# Interface mutations in a minibinder against a phage RecA-dependent nuclease

The binder covered a largely helical surface of the target, where histidines and basic side chains lay beside a nonpolar patch of leucine and alanine. The target was the recombination enhancement, RecA-dependent nuclease of an uncultured Caudovirales phage, and the binder was a helical miniprotein of 83 residues. All structures and binding effects described here were computed, not measured.

Target sequence: MGLNPLKPIISNGMNGQIMTKDEQKRIRKIAEFGCILCHHQGNTGTPCEIHHIRRAGKRATAPTIGLCPVHHRFHAGIHHLGRKAWELHHSVTEESLLALTEKCLAG

Starting binder sequence: MDVERALEINEAILKAAEEQGIDLHNVEFSESFLRGIERRAGVRITPEIVAEMKRLHRELSGQDFENGDLAFEIAKFIVKQEQ

Predicted complex (target, then binder):
Amino acid sequence: MGLNPLKPIISNGMNGQIMTKDEQKRIRKIAEFGCILCHHQGNTGTPCEIHHIRRAGKRATAPTIGLCPVHHRFHAGIHHLGRKAWELHHSVTEESLLALTEKCLAG
Amino acid sequence: MDVERALEINEAILKAAEEQGIDLHNVEFSESFLRGIERRAGVRITPEIVAEMKRLHRELSGQDFENGDLAFEIAKFIVKQEQ
Repeated sequence: MGLNPLKPIISNGMNGQIMTKDEQKRIRKIAEFGCILCHHQGNTGTPCEIHHIRRAGKRATAPTIGLCPVHHRFHAGIHHLGRKAWELHHSVTEESLLALTEKCLAG
Repeated sequence: MDVERALEINEAILKAAEEQGIDLHNVEFSESFLRGIERRAGVRITPEIVAEMKRLHRELSGQDFENGDLAFEIAKFIVKQEQ
């Protein structure tokens, strides 16, 4: 059996960025799970927004985690405090929260 | 570095900007803004610090940045000057 584990996904003819079915499924799972930082703090299920983890250098797909509006955009949010201050403030890293997200979604 | 002090100053910069409706992407470092930071954080903003604030803003403006990215770099420099 000639298993092709990854078909070229962009064969469906759409212009620009095409979100794969796997990415769509991941985003739905994240939305159902809730804010990963709230979960880390002991509160699971807080409604969240999708946050793309931006790393040094460009990546074709940025990994995603869920952050509630307070942790994402408002006064305690990564888009307010900036990544470095945010990670220090909450005693986490984007990478540690990504790893936690993978663990939580593997179920 | 004194991380707790840097976080305190970072918050003071962000709150001073918010209080005065200042967007750090287009900041001019007015006297009113600088005095707001001094008041909130208990710091003295010298001409050397203002020069570094402007340099950091120019450096970050060549890329996407959050308001807190600039504020934190400024805060780290201020902490360095205190030590």

Each design was made by mutating the running best, which at first was the starting binder.

## Contacts around the target's histidines and Lys84

Following Leu14Arg and Glu66Gln, the complex with the target was predicted to be much less stable. Leu14, in binder helix 1, had rested against target His80 and Leu81, while the binder's loop residue Glu66 had hydrogen-bonded to target His79 and touched Gly82. The variant could not be placed reliably on the target. Adding a charge at a nonpolar contact and removing one from the loop might both have contributed.

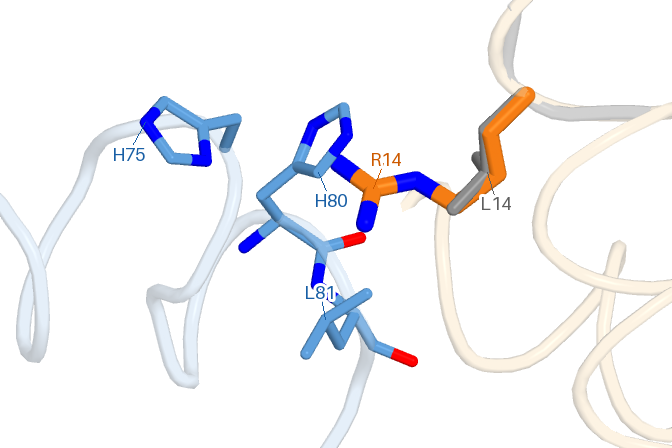
Leu14Arg, laid onto the earlier pose, with the old side chain gray, the new one orange, and target His75, His80 and Leu81 blue. The close-ups each come from a single predicted structure, whose polar contacts are dashed; the description keeps to bonds found in a majority of the models.

The complex formed by the target and the binder bearing Gly68Thr was likely far looser than with the running best. Gly68, in binder helix 4, had shared a backbone-to-backbone hydrogen bond with target His80, and the mutant had no dependable binding mode. Such a bond brings the main chains close together, probably leaving too little room for a branched side chain.

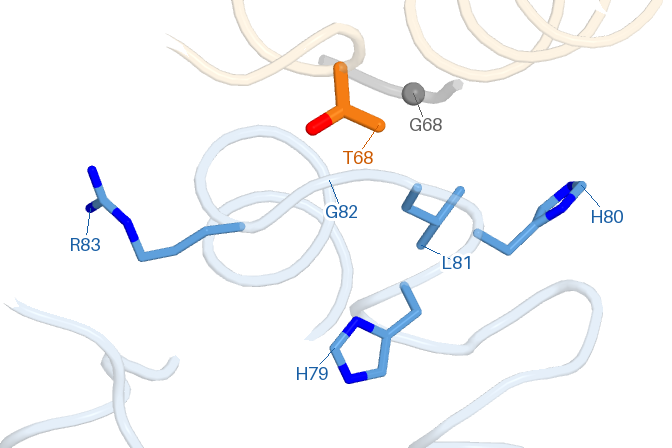
Gly68Thr beside the target segment from His79 to Arg83.

With Glu73Gly, the binder was predicted to bind the target less readily. The mutation removed the helix 4 carboxylate that had formed a salt bridge with target Lys84, and the binder's placement became uncertain. Loss of the charge pair was a plausible cause, although glycine might also have weakened the helix.

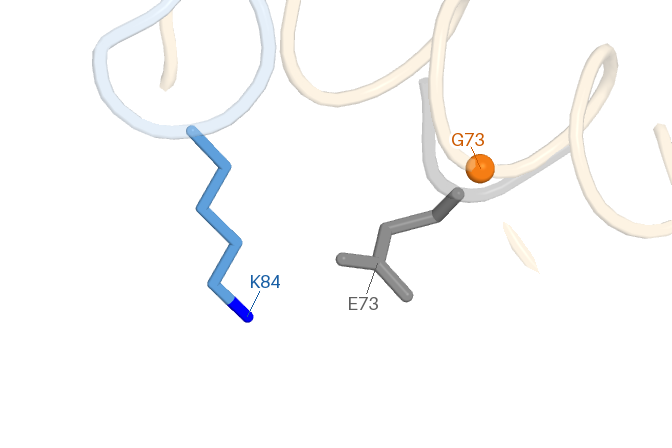
Glu73Gly with target Lys84.

Introduced into the binder's loop, Glu66Val lowered the predicted affinity. No reliable bound arrangement emerged. The valine side chain cannot form hydrogen bonds, so the result suggested that the position facing target His79 was better served by a polar group.

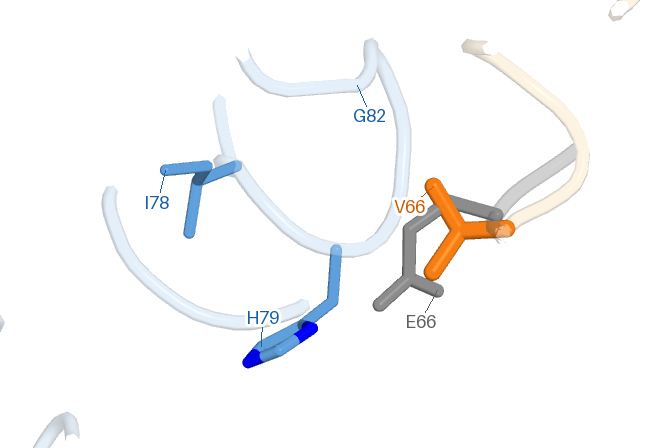
Glu66Val with target Ile78, His79 and Gly82.

For the binder carrying Glu66Asp, the computed association with the target was favored over the running best. Aspartate kept the hydrogen bond and packing with target His79, gave up the contact with Gly82, and gained a salt bridge to Arg54 in a target loop. Shortening the side chain by one methylene apparently positioned the same charge to serve both partners. This design became the running best.

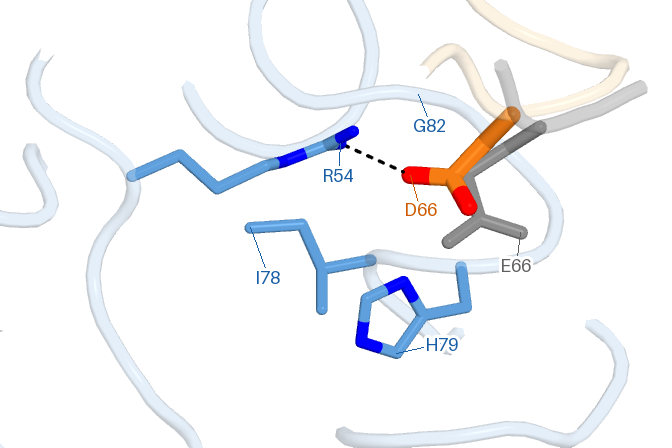
Glu66Asp with target Arg54, Ile78, His79 and Gly82.

## Helix 1, the loop and helix 3

Judged against the running best, Leu7Phe with Asp66Glu conferred greatly diminished predicted binding. Leu7, in binder helix 1, had lain against target Ala85, and Asp66 had engaged target Arg54 and His79. The new contacts could not be assigned with confidence. Reverting to glutamate presumably surrendered the previous gain, and phenylalanine might have crowded the target helix, but its effect was not isolated.

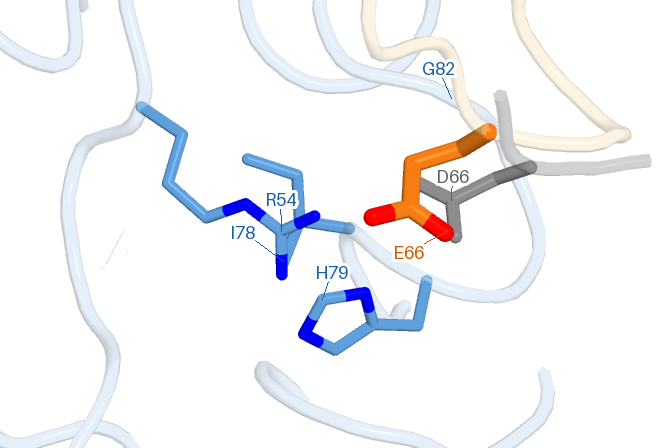
Asp66Glu with target Arg54, Ile78, His79 and Gly82.

Following Val50Ile, the modelled complex was about equally stable. Neither side chain at this helix 3 position made a persistent contact with the target, consistent with a conservative change outside the interface. The mutation was not retained.

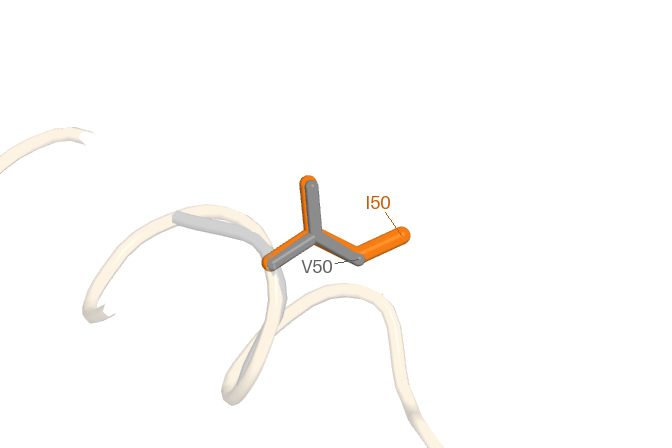
Val50Ile, with no target residue near enough to be drawn.

The complex with the binder bearing Leu14Asp was predicted to be far looser than with the running best. Leucine had covered target His80 and Leu81, whereas the aspartate variant found no convincing position. This single mutation showed that position 14 mattered in itself, probably because a short, charged side chain offers little packing surface and is costly to withdraw from water.

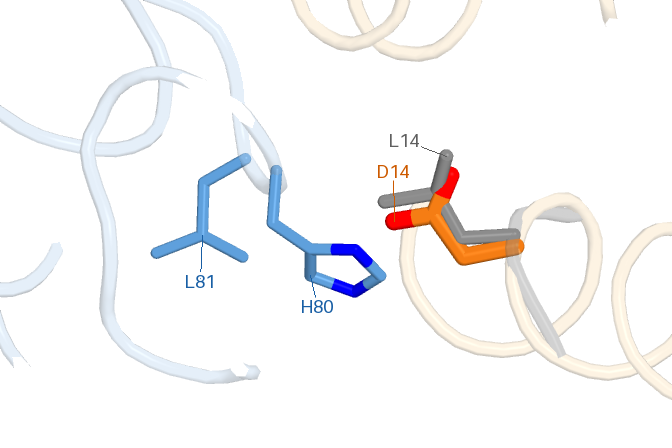
Leu14Asp, laid onto the earlier pose, with target His80 and Leu81.

With Asn10His, the binder was expected to bind the target more readily. Asn10, in binder helix 1, had only grazed target Leu81 and Ala85. Histidine packed against both and hydrogen-bonded to the Leu81 backbone. Its ring seemed to fill the space more completely while supplying a polar partner for the target's main chain. His10 joined Asp66 in the running best.

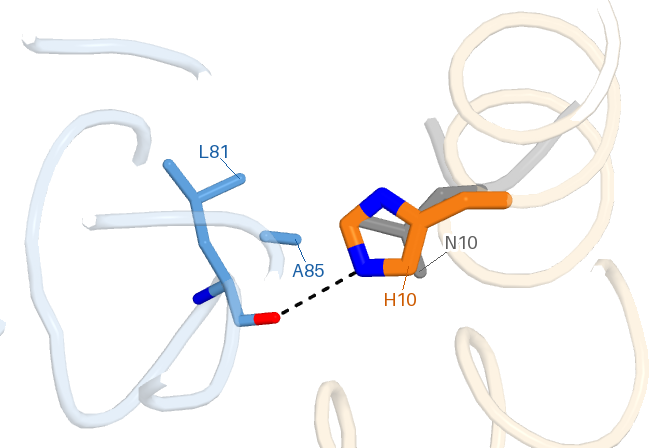
Asn10His with target Leu81 and Ala85.

## Helix 4 opposite target Lys84, Ala85 and Leu88

Introduced into binder helix 4, Phe72Glu severely compromised the predicted affinity. The phenyl ring had stretched across target Lys84, Ala85 and Leu88, and without it no trustworthy complex was obtained. Although glutamate could in principle pair with the lysine, that possibility apparently did not make up for the lost nonpolar surface.

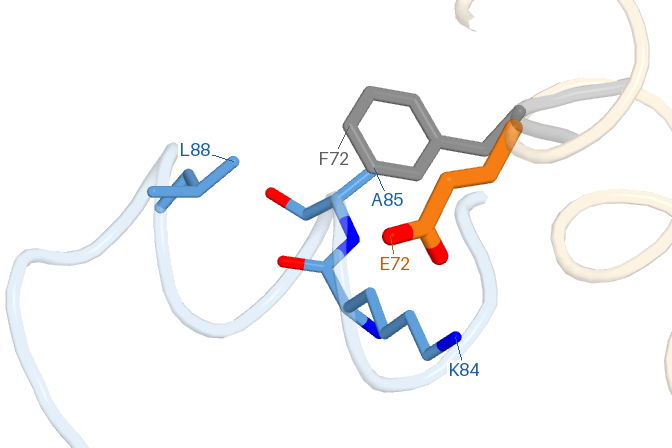
Phe72Glu, laid onto the earlier pose, with target Lys84, Ala85 and Leu88.

For the binder carrying Glu73Asp, the computed association was disfavored relative to the running best. Both acids formed the salt bridge to target Lys84, so the contacts did not explain the difference. Aspartate's shorter reach or lower helix propensity might have been responsible. The same substitution that had helped in the loop was thus unfavorable in helix 4.

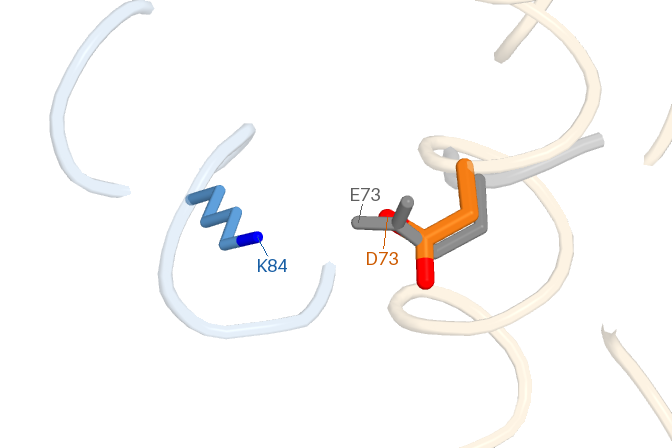
Glu73Asp with target Lys84.

Judged against the running best, Phe72Arg sharply diminished predicted binding. The ring that had covered target Lys84, Ala85 and Leu88 was again removed, and the bound geometry was unresolved. Arginine might have repelled the lysine, but the large losses with both charges pointed to a shared cause, the loss of hydrophobic packing.

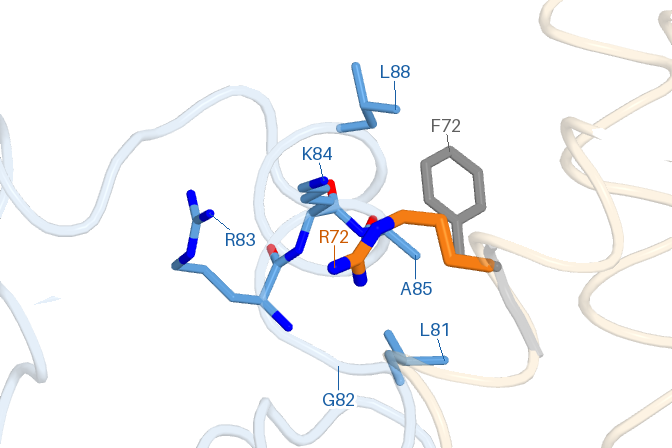
Phe72Arg, laid onto the earlier pose, with target Leu81 through Ala85 and Leu88.

Following Ala16Val and Lys76Ala, the complex was predicted to be more stable. Lys76, in binder helix 4, had held a positive charge near target Lys84, whereas alanine made no lasting target contact. Position 16, in helix 1, had none before or after. Relief of charge repulsion was the likelier explanation, but the mutations were not tested separately. A hydrogen bond between binder Glu18 and target His75 was lost despite the overall gain. Both mutations entered the running best.

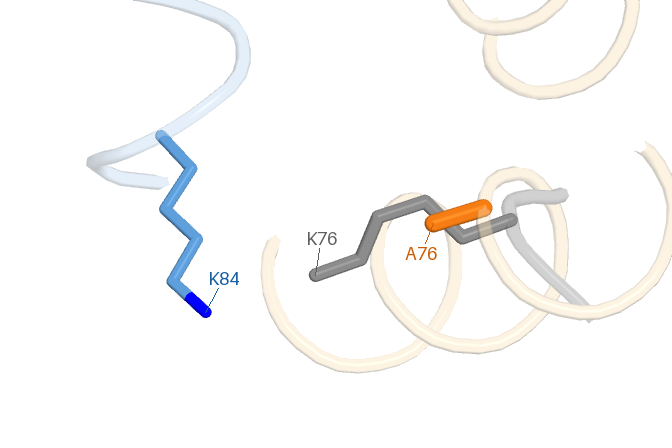
Lys76Ala with target Lys84.

The modelled complex with the binder bearing Phe72Ile was looser than with the running best. Isoleucine still touched target Lys84 and Ala85 but no longer reached Leu88. The penalty was milder than for either charged replacement, suggesting that nonpolar character preserved part of the contact and that the ring's span completed it.

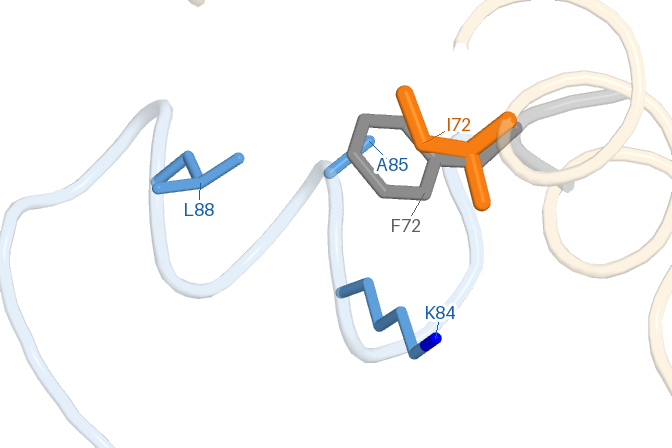
Phe72Ile with target Lys84, Ala85 and Leu88.

## The His80 region and the binder's outer helices

With Leu14Lys and Asp66Glu, the binder was predicted to bind much less readily. Lysine replaced leucine's packing against target His80 with a hydrogen bond. Glutamate kept the contacts with target His79 but lacked the salt bridge to Arg54. The backbone hydrogen bond between binder Gly68 and target His80 also disappeared. The new polar contact apparently could not offset these losses, although the penalty could not be apportioned between the mutations.

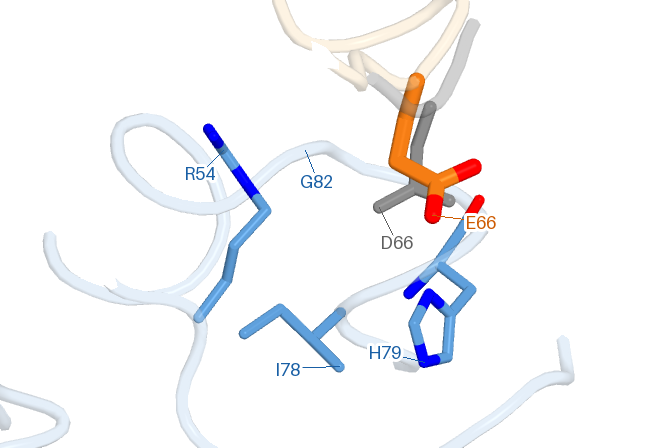
Asp66Glu beside target Arg54, Ile78, His79 and Gly82.

Introduced into binder helix 2, Arg40Lys left the predicted affinity essentially conserved. The positive charge remained, and neither residue engaged the target consistently. The running best was unchanged.

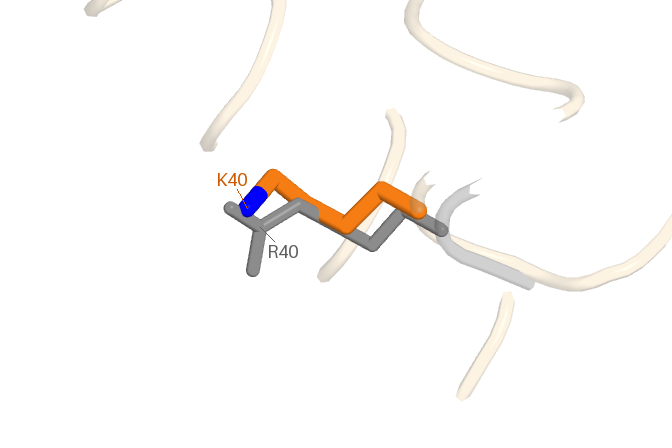
Arg40Lys, with no target residue close enough to be shown.

For the binder carrying Ser61Glu, the computed association was on par with the running best. Neither serine nor glutamate at this helix 3 position held a stable contact with the target. Binder Asp64 newly rested against target Arg54, without evident benefit, and the mutation was not carried forward.

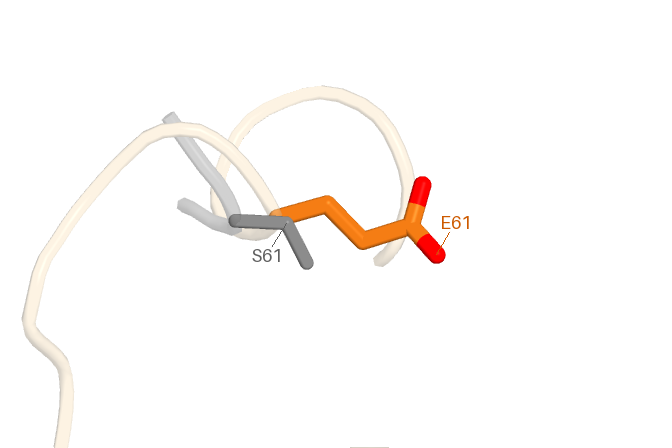
Ser61Glu, with no target residue within drawing distance.

Judged against the running best, Leu14Phe conferred diminished predicted binding. Phenylalanine lay against target His80 as leucine had, but binder Leu7 lost its contact with target Leu88. The larger ring might have shifted helix 1 enough to disturb packing two turns away. Leu14 was kept.

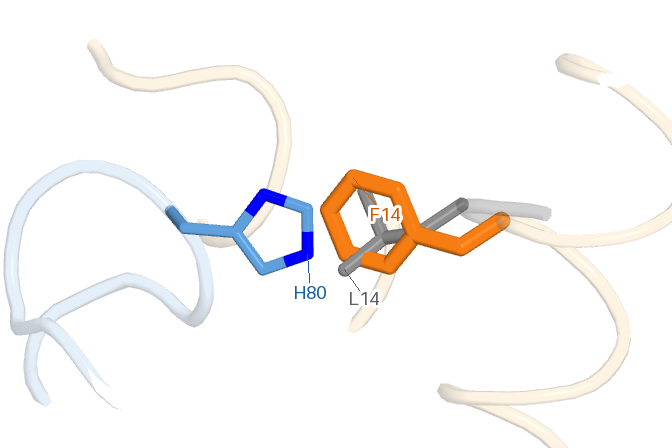
Leu14Phe with target His80.

## The assembled interface

The best design overall combined Asn10His, Ala16Val, Glu66Asp and Lys76Ala. It was predicted to bind far better than the starting binder, and its interface was modelled with confidence.

Final binder sequence: MDVERALEIHEAILKVAEEQGIDLHNVEFSESFLRGIERRAGVRITPEIVAEMKRLHRELSGQDFDNGDLAFEIAAFIVKQEQ

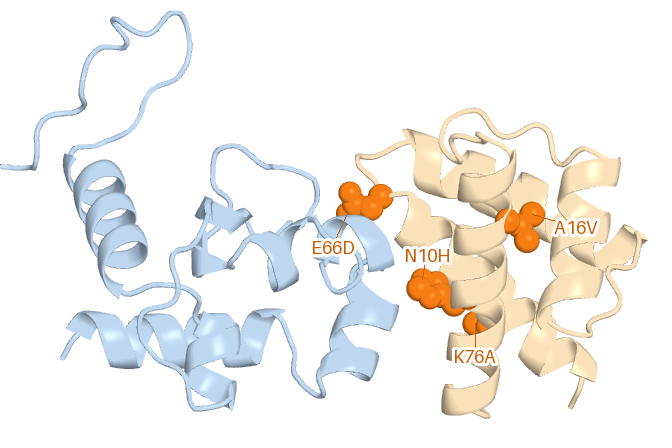
The whole final complex, with the target pale blue, the binder pale orange, and side chains that differ from the start as orange spheres.

The predictions favored a binder that covered the target's nonpolar patch with side chains of matching size. Binder Phe72 spanned target Lys84, Ala85 and Leu88, with binder Val3 and Leu7 also meeting Leu88. At binder position 14, against target His80, leucine was preferred to a bulkier ring.

Around this patch, the predictions favored well-placed polar groups: histidine at binder position 10 for the target's Leu81 backbone, a short acid at 66 for Arg54 and His79, and a longer acid at 73 for Lys84. Glycine at binder position 68 appeared to permit backbone pairing with target His80, and binder Asp69, which was never varied, hydrogen-bonded to the target's Arg83 backbone. A small neutral residue probably suited position 76. The predictions argued against charges at 14 or 72, a smaller hydrophobe at 72, a branched side chain at 68, loss of the acid at 66 or 73 and, less certainly, a positive charge beside target Lys84.